The target is an alphaproteobacterial protein of the polyketide cyclase / dehydrase and lipid transport family, or possibly one domain of it.

Target sequence: MKTVHLTHDYPVSPERLWALATDYGALARVMEGVVAFEGLPDGRVQEGQKIDVMVSLFGKLPKQPYHMEVVECDDSRMVLRSSEKGAGVKEWRHTMSVTPAPGGSRLTDTIEIEAGLLTGAFALWARYLYGARHKPRLRILESGDF

Its site has a largely hydrophobic helical side (Leu118, Gly120, Ala121, Phe122, Leu124, Trp125 and Tyr128). Strands contribute Leu57 and Gln64, and loops supply Phe58, Lys60, Leu61, Pro62, Ala87, Gly88 and Leu117.

The starting design is a helical minibinder of 87 residues: QPLTAEEVALKFYRMVIELQEADPDDEEELKKALDSAYHAREEFAEAAPGIEDEDEDLLEFLLEAIEEIIRALEKKIDELEEEEAEQ

A model of the two together, with the target as the first chain:
């Protein structure tokens, strides 16, 4: 079991960041070039959703089935928890939260990973994947194209 | 001849599948996987000079990931050998 923890600051209100971070259309835009999704829902993330998608890492690896469950999505606390499986992952639990921060807001990602001998490699993937979201989110927020 | 980005990615994917299916307590299987991982690391490194700019992040990730896999395999093999020596 490994835990990956990242924080990123944004120059917008917590409410605006939360709205962006819980929008499935925005997820696809943010992950362009990192993960290609097939079968994402439209609209907002909602607690209790069970989602089966096809993912292609970097848009170049073979498409793989990936299962995501939204265990918690609390708009008042700005906390999203998911449990995910697929592509060799035995356990992948993601907690995302948004809080106020100096000059705007802060998004925290915590990922708990179990994948046996692959745990270290998947921890690197998590750090890359969630780190790669920061710049595209800044661009979308700056442009107002949300 | 150096692998393309797509061939690198596919080879890494197949290695991941094999590791998921391997018995983590079978030293012989782990040593075969480790040997394969060493060769993959060399092939990925040889591909790097020819990789297009758009694939640099992919290759950098895969090189780092193969190092983590190698480290995990070496550690597990050492643990199994140490356990055998203590019996």

All structures and effects on binding here are computed, not measured, and may be mistaken. Every substitution is in the binder. Each mutant is made from and compared with the reference, the best design so far.

## Mutant 1

Q: Gln20, in binder helix 1, lies against target Gly88 and Leu118. What does Q20I do?

A: Predicted binding is essentially unchanged, so the reference stays. Isoleucine meets the same partners, suggesting that this contact does not need an amide.

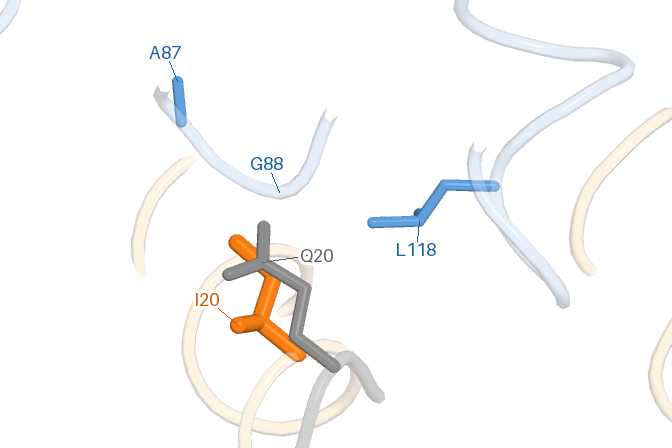
Q20I beside target Ala87, Gly88 and Leu118, with the old side chain gray, the new one orange and target residues blue. Dashes in these pictures mark polar contacts in a single prediction; some don't hold up in repeat predictions, and the text doesn't count them.

## Mutant 2

Q: Glu6, in binder helix 1, has no lasting contact with the target. How does E6I fare?

A: It is predicted to leave stability about the same and is not kept. Ile6 reaches target Lys60, but binder Asp57 loses its hydrogen bond to target Tyr128, perhaps cancelling any gain.

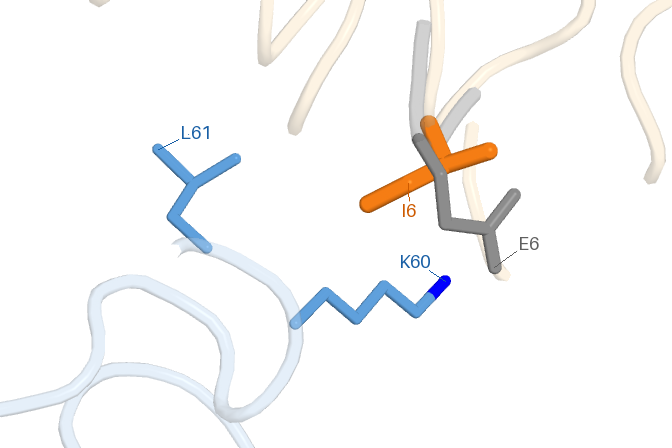
E6I with target Lys60 and Leu61.

## Mutant 3

Q: Binder Tyr13, in helix 1, hydrogen-bonds to target Gln64. In helix 3, Ile66 has no stable contact, Glu68 meets target Gly120 and Leu124, and Ala72 meets target Leu117. What follows from Y13F, I66A, E68S and A72S?

A: The set is predicted to be neutral and is dropped. The binder shifts, placing Phe13 among target Leu57, Phe58, Leu61 and Trp125. Ser68 hydrogen-bonds to the backbone of target Ala121, while Ser72 only grazes its partner. Gains and losses may balance.

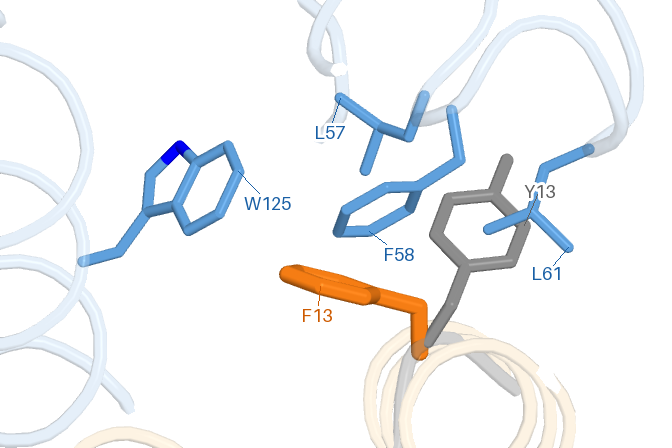
Y13F among target Leu57, Phe58, Leu61 and Trp125, with the old binder overlaid on the new pose.

## Mutant 4

Q: Binder Leu10, in helix 1, touches target Pro62. In helix 3, Leu58 meets target Phe58, Phe61 meets target Phe58, Leu124 and Trp125, and Glu64 brushes target Leu124. What do L10N, L58N, F61W and E64V do?

A: They are predicted to destabilize the complex greatly and are discarded. Trp61 adds target Tyr128 to its partners, but Asn10 makes little contact. Trading two leucines for polar amides plausibly weakens hydrophobic packing, though no substitution is isolated.

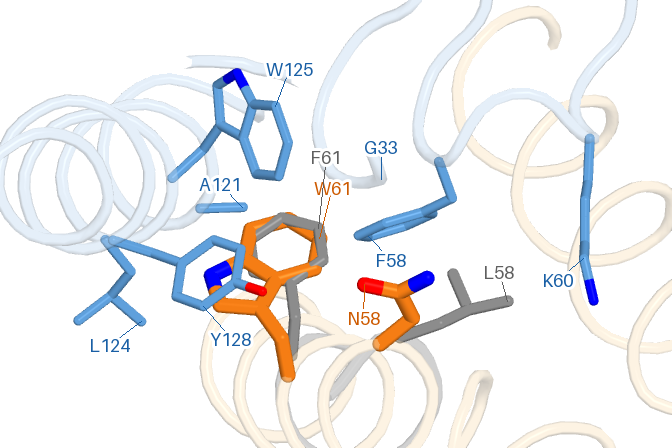
F61W and L58N near target Phe58, Leu124, Trp125 and Tyr128.

## Mutant 5

Q: What happens with Y13F alone, which removes the hydroxyl from the binder residue that hydrogen-bonds to target Gln64?

A: It is predicted to improve binding, and this mutant becomes the reference. Phe13 settles among target Leu57, Phe58, Leu61 and Trp125, a nonpolar cluster where a hydroxyl would probably be costly to bury. Binder Ala9 now meets target Phe58, and binder Glu6 and Leu10 meet target Lys60. This packing apparently outweighs the lost polar links, including those from binder Asp55 and Asp57 to target Lys60 and Tyr128. The other substitutions in mutant 3 seem to mask the benefit.

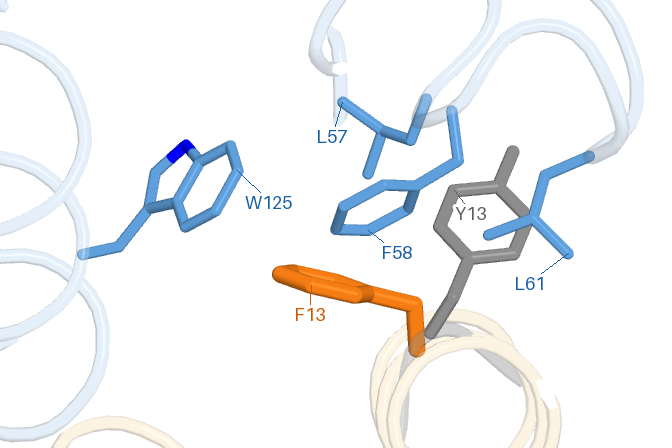
Y13F with target Leu57, Phe58, Leu61 and Trp125, the old binder superposed on the new pose.

## Mutant 6

Q: Binder Leu10 now touches target Lys60 and Leu61, and binder Phe61 touches target Leu124, Trp125 and Tyr128. In helix 3, Ala65 and Ala72 meet target Ala121 and Leu117 respectively. How do L10I, F61Y, A65P and A72G fare?

A: Together they are predicted to impair binding severely, so the reference stands. Ile10 moves to target Phe58, and Tyr61 retains only target Leu124. Proline and glycine both disfavor helices and may unsettle helix 3.

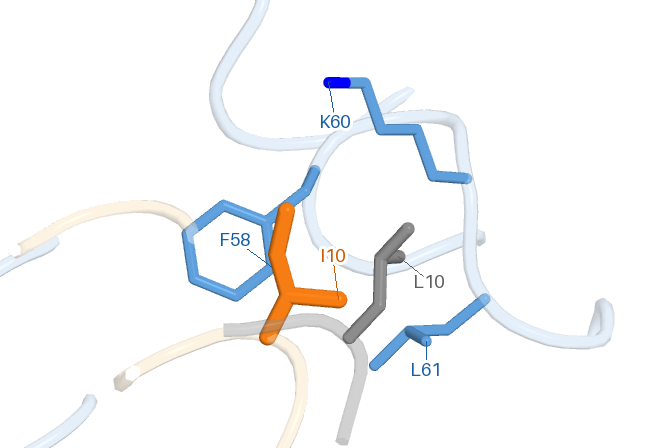
L10I beside target Phe58, Lys60 and Leu61.

## Mutant 7

Q: Binder Glu68 rests on target Gly120 and Leu124. What comes of shortening it with E68D?

A: No real change in stability is predicted, and it is not adopted. Asp68 gives up target Leu124 but hydrogen-bonds to the backbone of target Ala121, apparently an even trade.

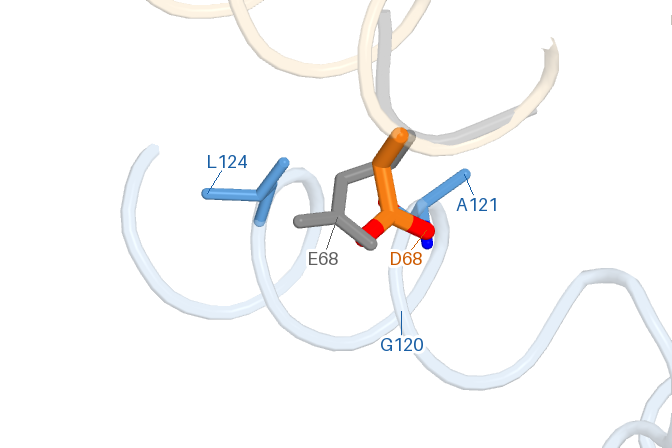
E68D with target Gly120, Ala121 and Leu124.

## Mutant 8

Q: Ala9, in binder helix 1, sits against target Phe58. What is the effect of A9Q?

A: This substitution is predicted to destabilize the complex and is left out. Gln9 only skims the target, and binder Glu6 loses its salt bridge to target Lys60. A methyl group probably allows a closer approach than a long polar side chain.

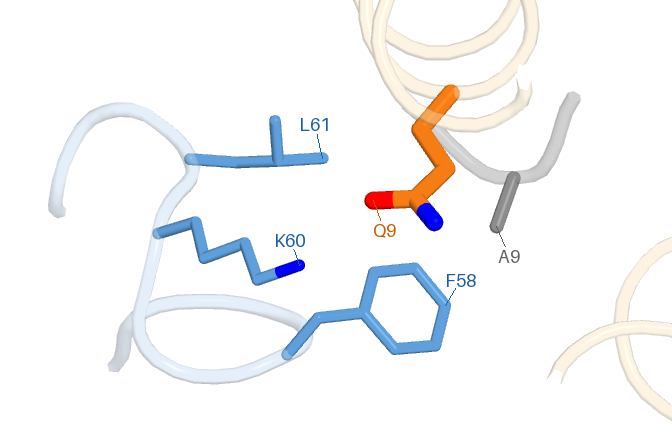
A9Q near target Phe58, Lys60 and Leu61.

## Mutant 9

Q: Binder Leu10 contacts target Lys60 and Leu61. What does L10F bring?

A: The ring is predicted to impair binding, so leucine stays. Phe10 meets target Pro62 instead, while binder Phe13 exchanges target Phe58 and Trp125 for Pro62 and Gln64. The added bulk seems to draw Phe13 partly out of its cluster.

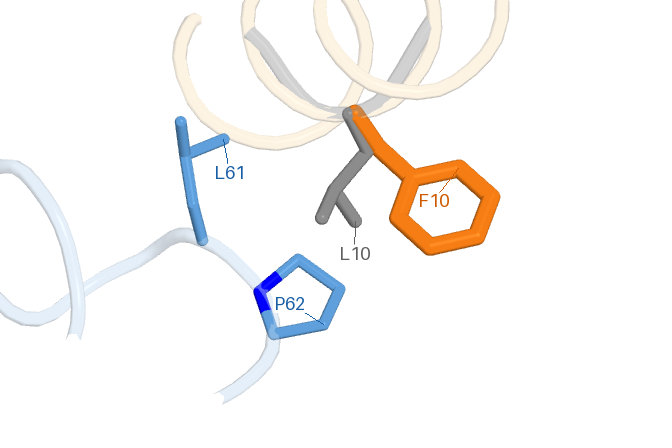
L10F with target Leu61 and Pro62, the old binder overlaid on the new pose.

## Mutant 10

Q: Binder Glu6 pairs with target Lys60, Phe13 occupies its cluster, and binder Leu19 (helix 1) and Ala65 touch target Leu118 and Ala121 respectively. What about E6M, F13M, L19A and A65S?

A: The combination is predicted to destabilize the complex sharply and is rejected. Met13 holds no lasting contact, and the other three make only glancing ones. Losing the ring is a plausible cause, but the blame cannot be apportioned.

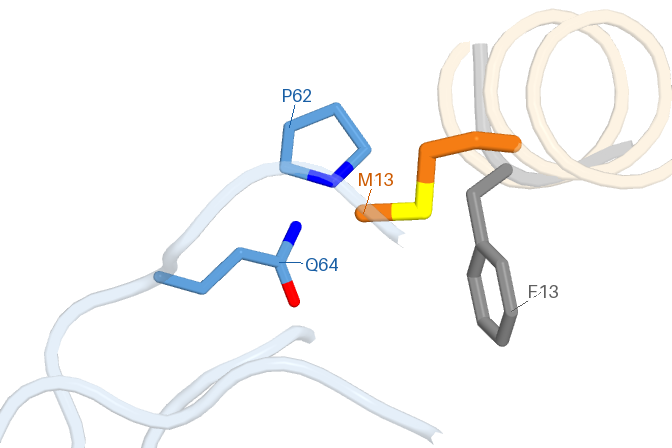
F13M with target Pro62 and Gln64, the old binder superposed on the new pose.

## Mutant 11

Q: Binder Leu58 spans target Phe58 and Tyr128. How does L58V compare?

A: Valine is predicted to impair binding and is not retained. It keeps target Phe58 but misses Tyr128, and binder Phe13 loses part of its cluster. Leucine's longer reach probably matters, as may its greater preference for helices.

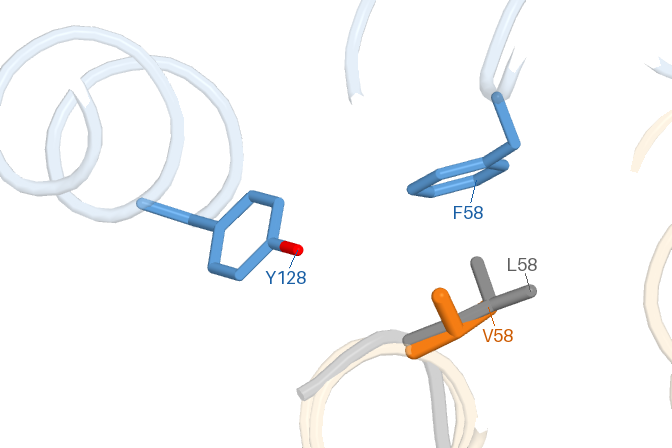
L58V with target Phe58 and Tyr128, the old binder overlaid on the new pose.

## Mutant 12

Q: Binder Ala72 touches target Leu117. What results from A72R?

A: Binding is predicted to stay much the same, and the reference holds. Arg72 still meets target Leu117, suggesting an edge position where the charge can remain in water.

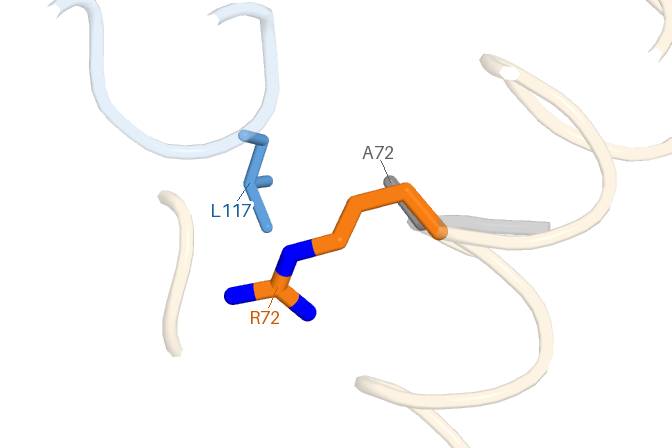
A72R beside target Leu117.

## Mutant 13

Q: Binder Leu10 lies on target Lys60 and Leu61, whereas Lys32, Glu43 and Gly50, in binder helix 2, have no regular target partners. What do L10R, K32E, E43Q and G50H do?

A: They are predicted to destabilize the complex and are set aside. Arg10 finds no stable contact, and target Lys60 switches its salt bridge from binder Glu6 to Asp55. As the only interface substitution, L10R is the likeliest cause, though it is not tested alone.

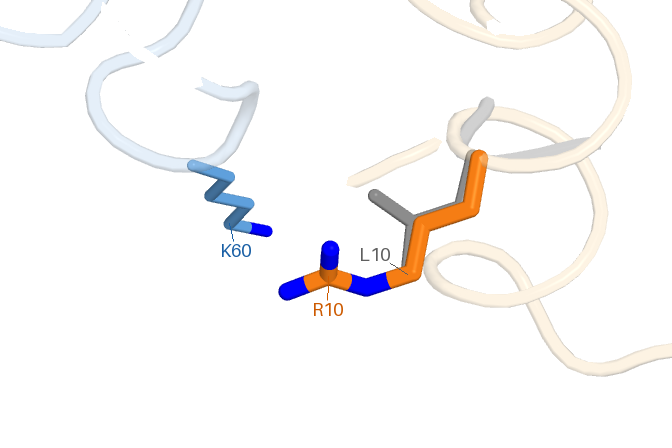
L10R with target Lys60, the old binder superposed on the new pose.

## Mutant 14

Q: Binder Ala9 meets target Phe58, and binder Leu58 meets target Phe58 and Tyr128. Farther along helix 3, Glu68 touches target Gly120 and Leu124, and Lys76 touches target Leu117. What follows from A9E, L58I, E68F and K76H?

A: This set is predicted to impair binding greatly and is dropped. Phe68 and His76 keep the old partners, but Ile58 loses target Tyr128. Glu9 forms a salt bridge to target Lys60 while binder Glu6 loses its own, so the new pairing may add little to offset the disturbed packing.

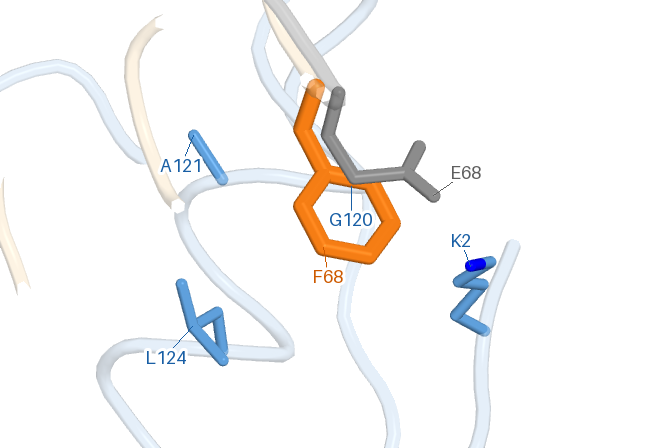
E68F near target Lys2, Gly120, Ala121 and Leu124.

## Mutant 15

Q: What happens when E68N removes the charge from the binder residue facing target Gly120 and Leu124?

A: Predicted stability hardly moves, and glutamate stays. Like aspartate, Asn68 trades target Leu124 for a hydrogen bond to the backbone of target Ala121. The charge appears dispensable.

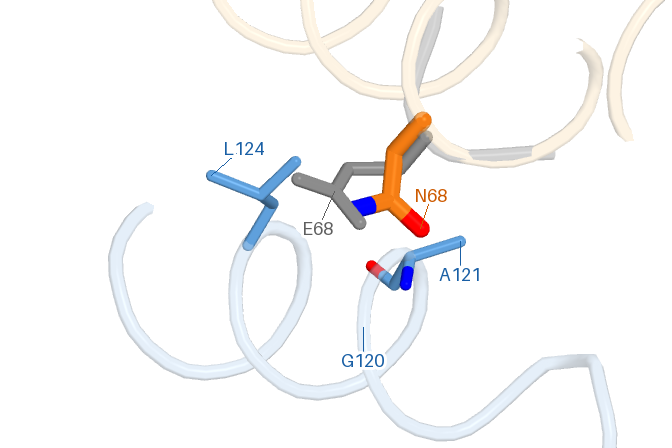
E68N with target Gly120, Ala121 and Leu124.

## Mutant 16

Q: In binder helix 1, Arg14 touches target Leu61, and Gln20 meets target Gly88 and Leu118 while hydrogen-bonding to the backbone of target Ala87. In helix 3, Ile69 meets target Leu118 and Ala121, and Lys76 meets target Leu117. How do R14E, Q20I, I69F and K76I fare?

A: They are predicted to stabilize the complex, and all four enter the new reference. Glu14 retains target Leu61, Ile20 and Phe69 both lie on target Leu118, and Ile76 scarcely reaches the target. Binder Ile17, Leu19 and Glu64 gain target Leu61, Leu117 and Leu124 respectively, so the benefit may come from broader packing. No single substitution earns the credit, and Q20I alone is neutral in the starting design.

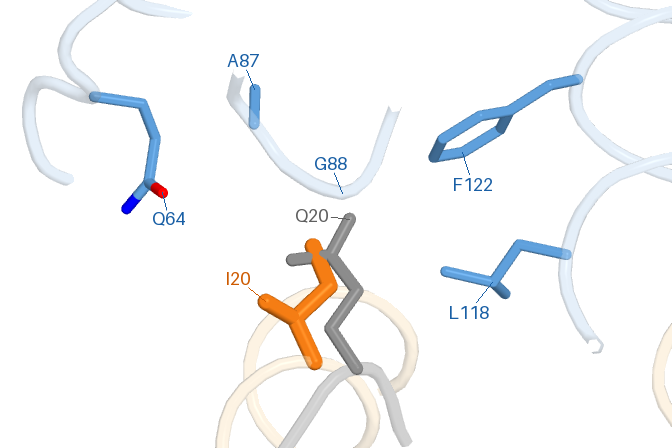
Q20I among target Gln64, Ala87, Gly88, Leu118 and Phe122.

## Mutant 17

Q: Binder Ala9 still sits against target Phe58. What does A9Q do in this reference?

A: Here it is predicted to impair binding severely, and alanine stays. Gln9 maintains the contact, while binder Asp57 loses target Tyr128. Crowding would fit mutant 8 too, but the contacts do not explain so large a loss.

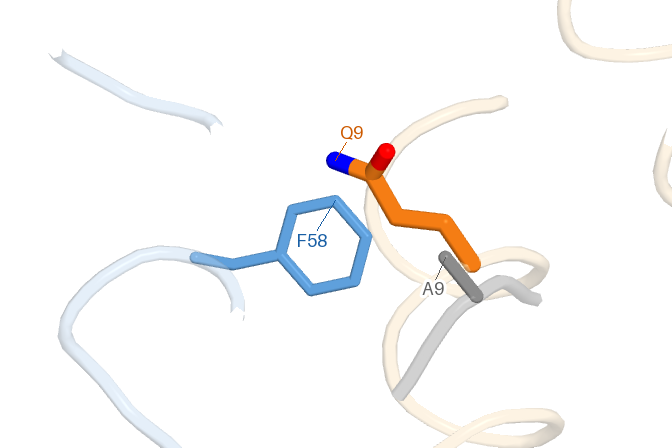
A9Q beside target Phe58.

## Mutant 18

Q: Binder Glu14 touches target Leu61, and binder Ile20 touches target Gly88 and Leu118. Binder Tyr38 (helix 2) and Glu67 (helix 3) lack lasting target contacts. What comes of E14D, I20T, Y38R and E67L?

A: The group is predicted to destabilize the complex greatly and is discarded. Asp14 and Thr20 only brush their partners, while Arg38 and Leu67 remain unengaged. Reduced reach and nonpolar surface along helix 1 may be responsible, though effects on the binder's fold cannot be excluded.

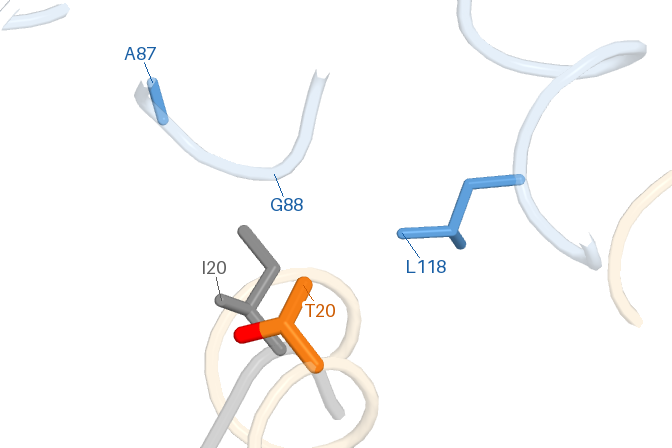
I20T with target Ala87, Gly88 and Leu118.

## The resulting design

Mutant 16 is the best overall. Its substitutions from the start, Y13F, R14E, Q20I, I69F and K76I, are together predicted to improve binding greatly.

Final sequence: QPLTAEEVALKFFEMVIELIEADPDDEEELKKALDSAYHAREEFAEAAPGIEDEDEDLLEFLLEAIEEFIRALEKIIDELEEEEAEQ

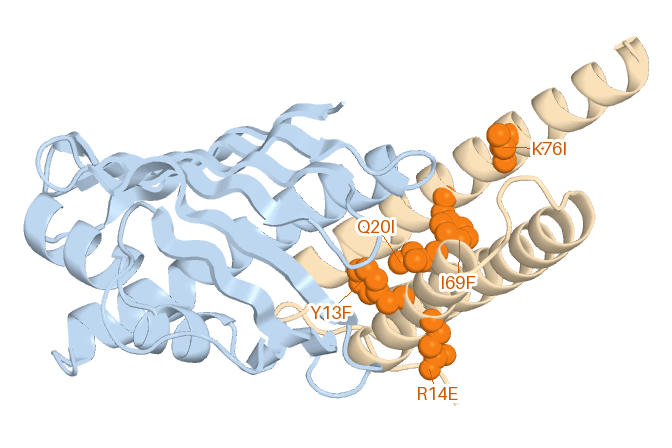
The final complex, with the target pale blue, the binder pale orange and side chains that differ from the start as orange spheres.

The predictions favor a mostly hydrophobic face on binder helices 1 and 3. The clearest preference is phenylalanine at position 13, seated among target Leu57, Phe58, Leu61 and Trp125, supported by a small alanine at 9 and leucines at 10 and 58. Binder Phe61 covers target Leu124, Trp125 and Tyr128, while nonpolar binder residues 16, 19, 20 and 69 surround target Leu118. Binder Glu6 pairs with target Lys60, position 68 accepts several polar side chains, and 72 takes alanine or arginine.

The predictions argue against glutamine at 9, phenylalanine at 10 and valine at 58. Less directly, the combined mutants caution against polar residues at 10, losing the ring at 13, smaller side chains at 14 and 20, and proline or glycine within helix 3.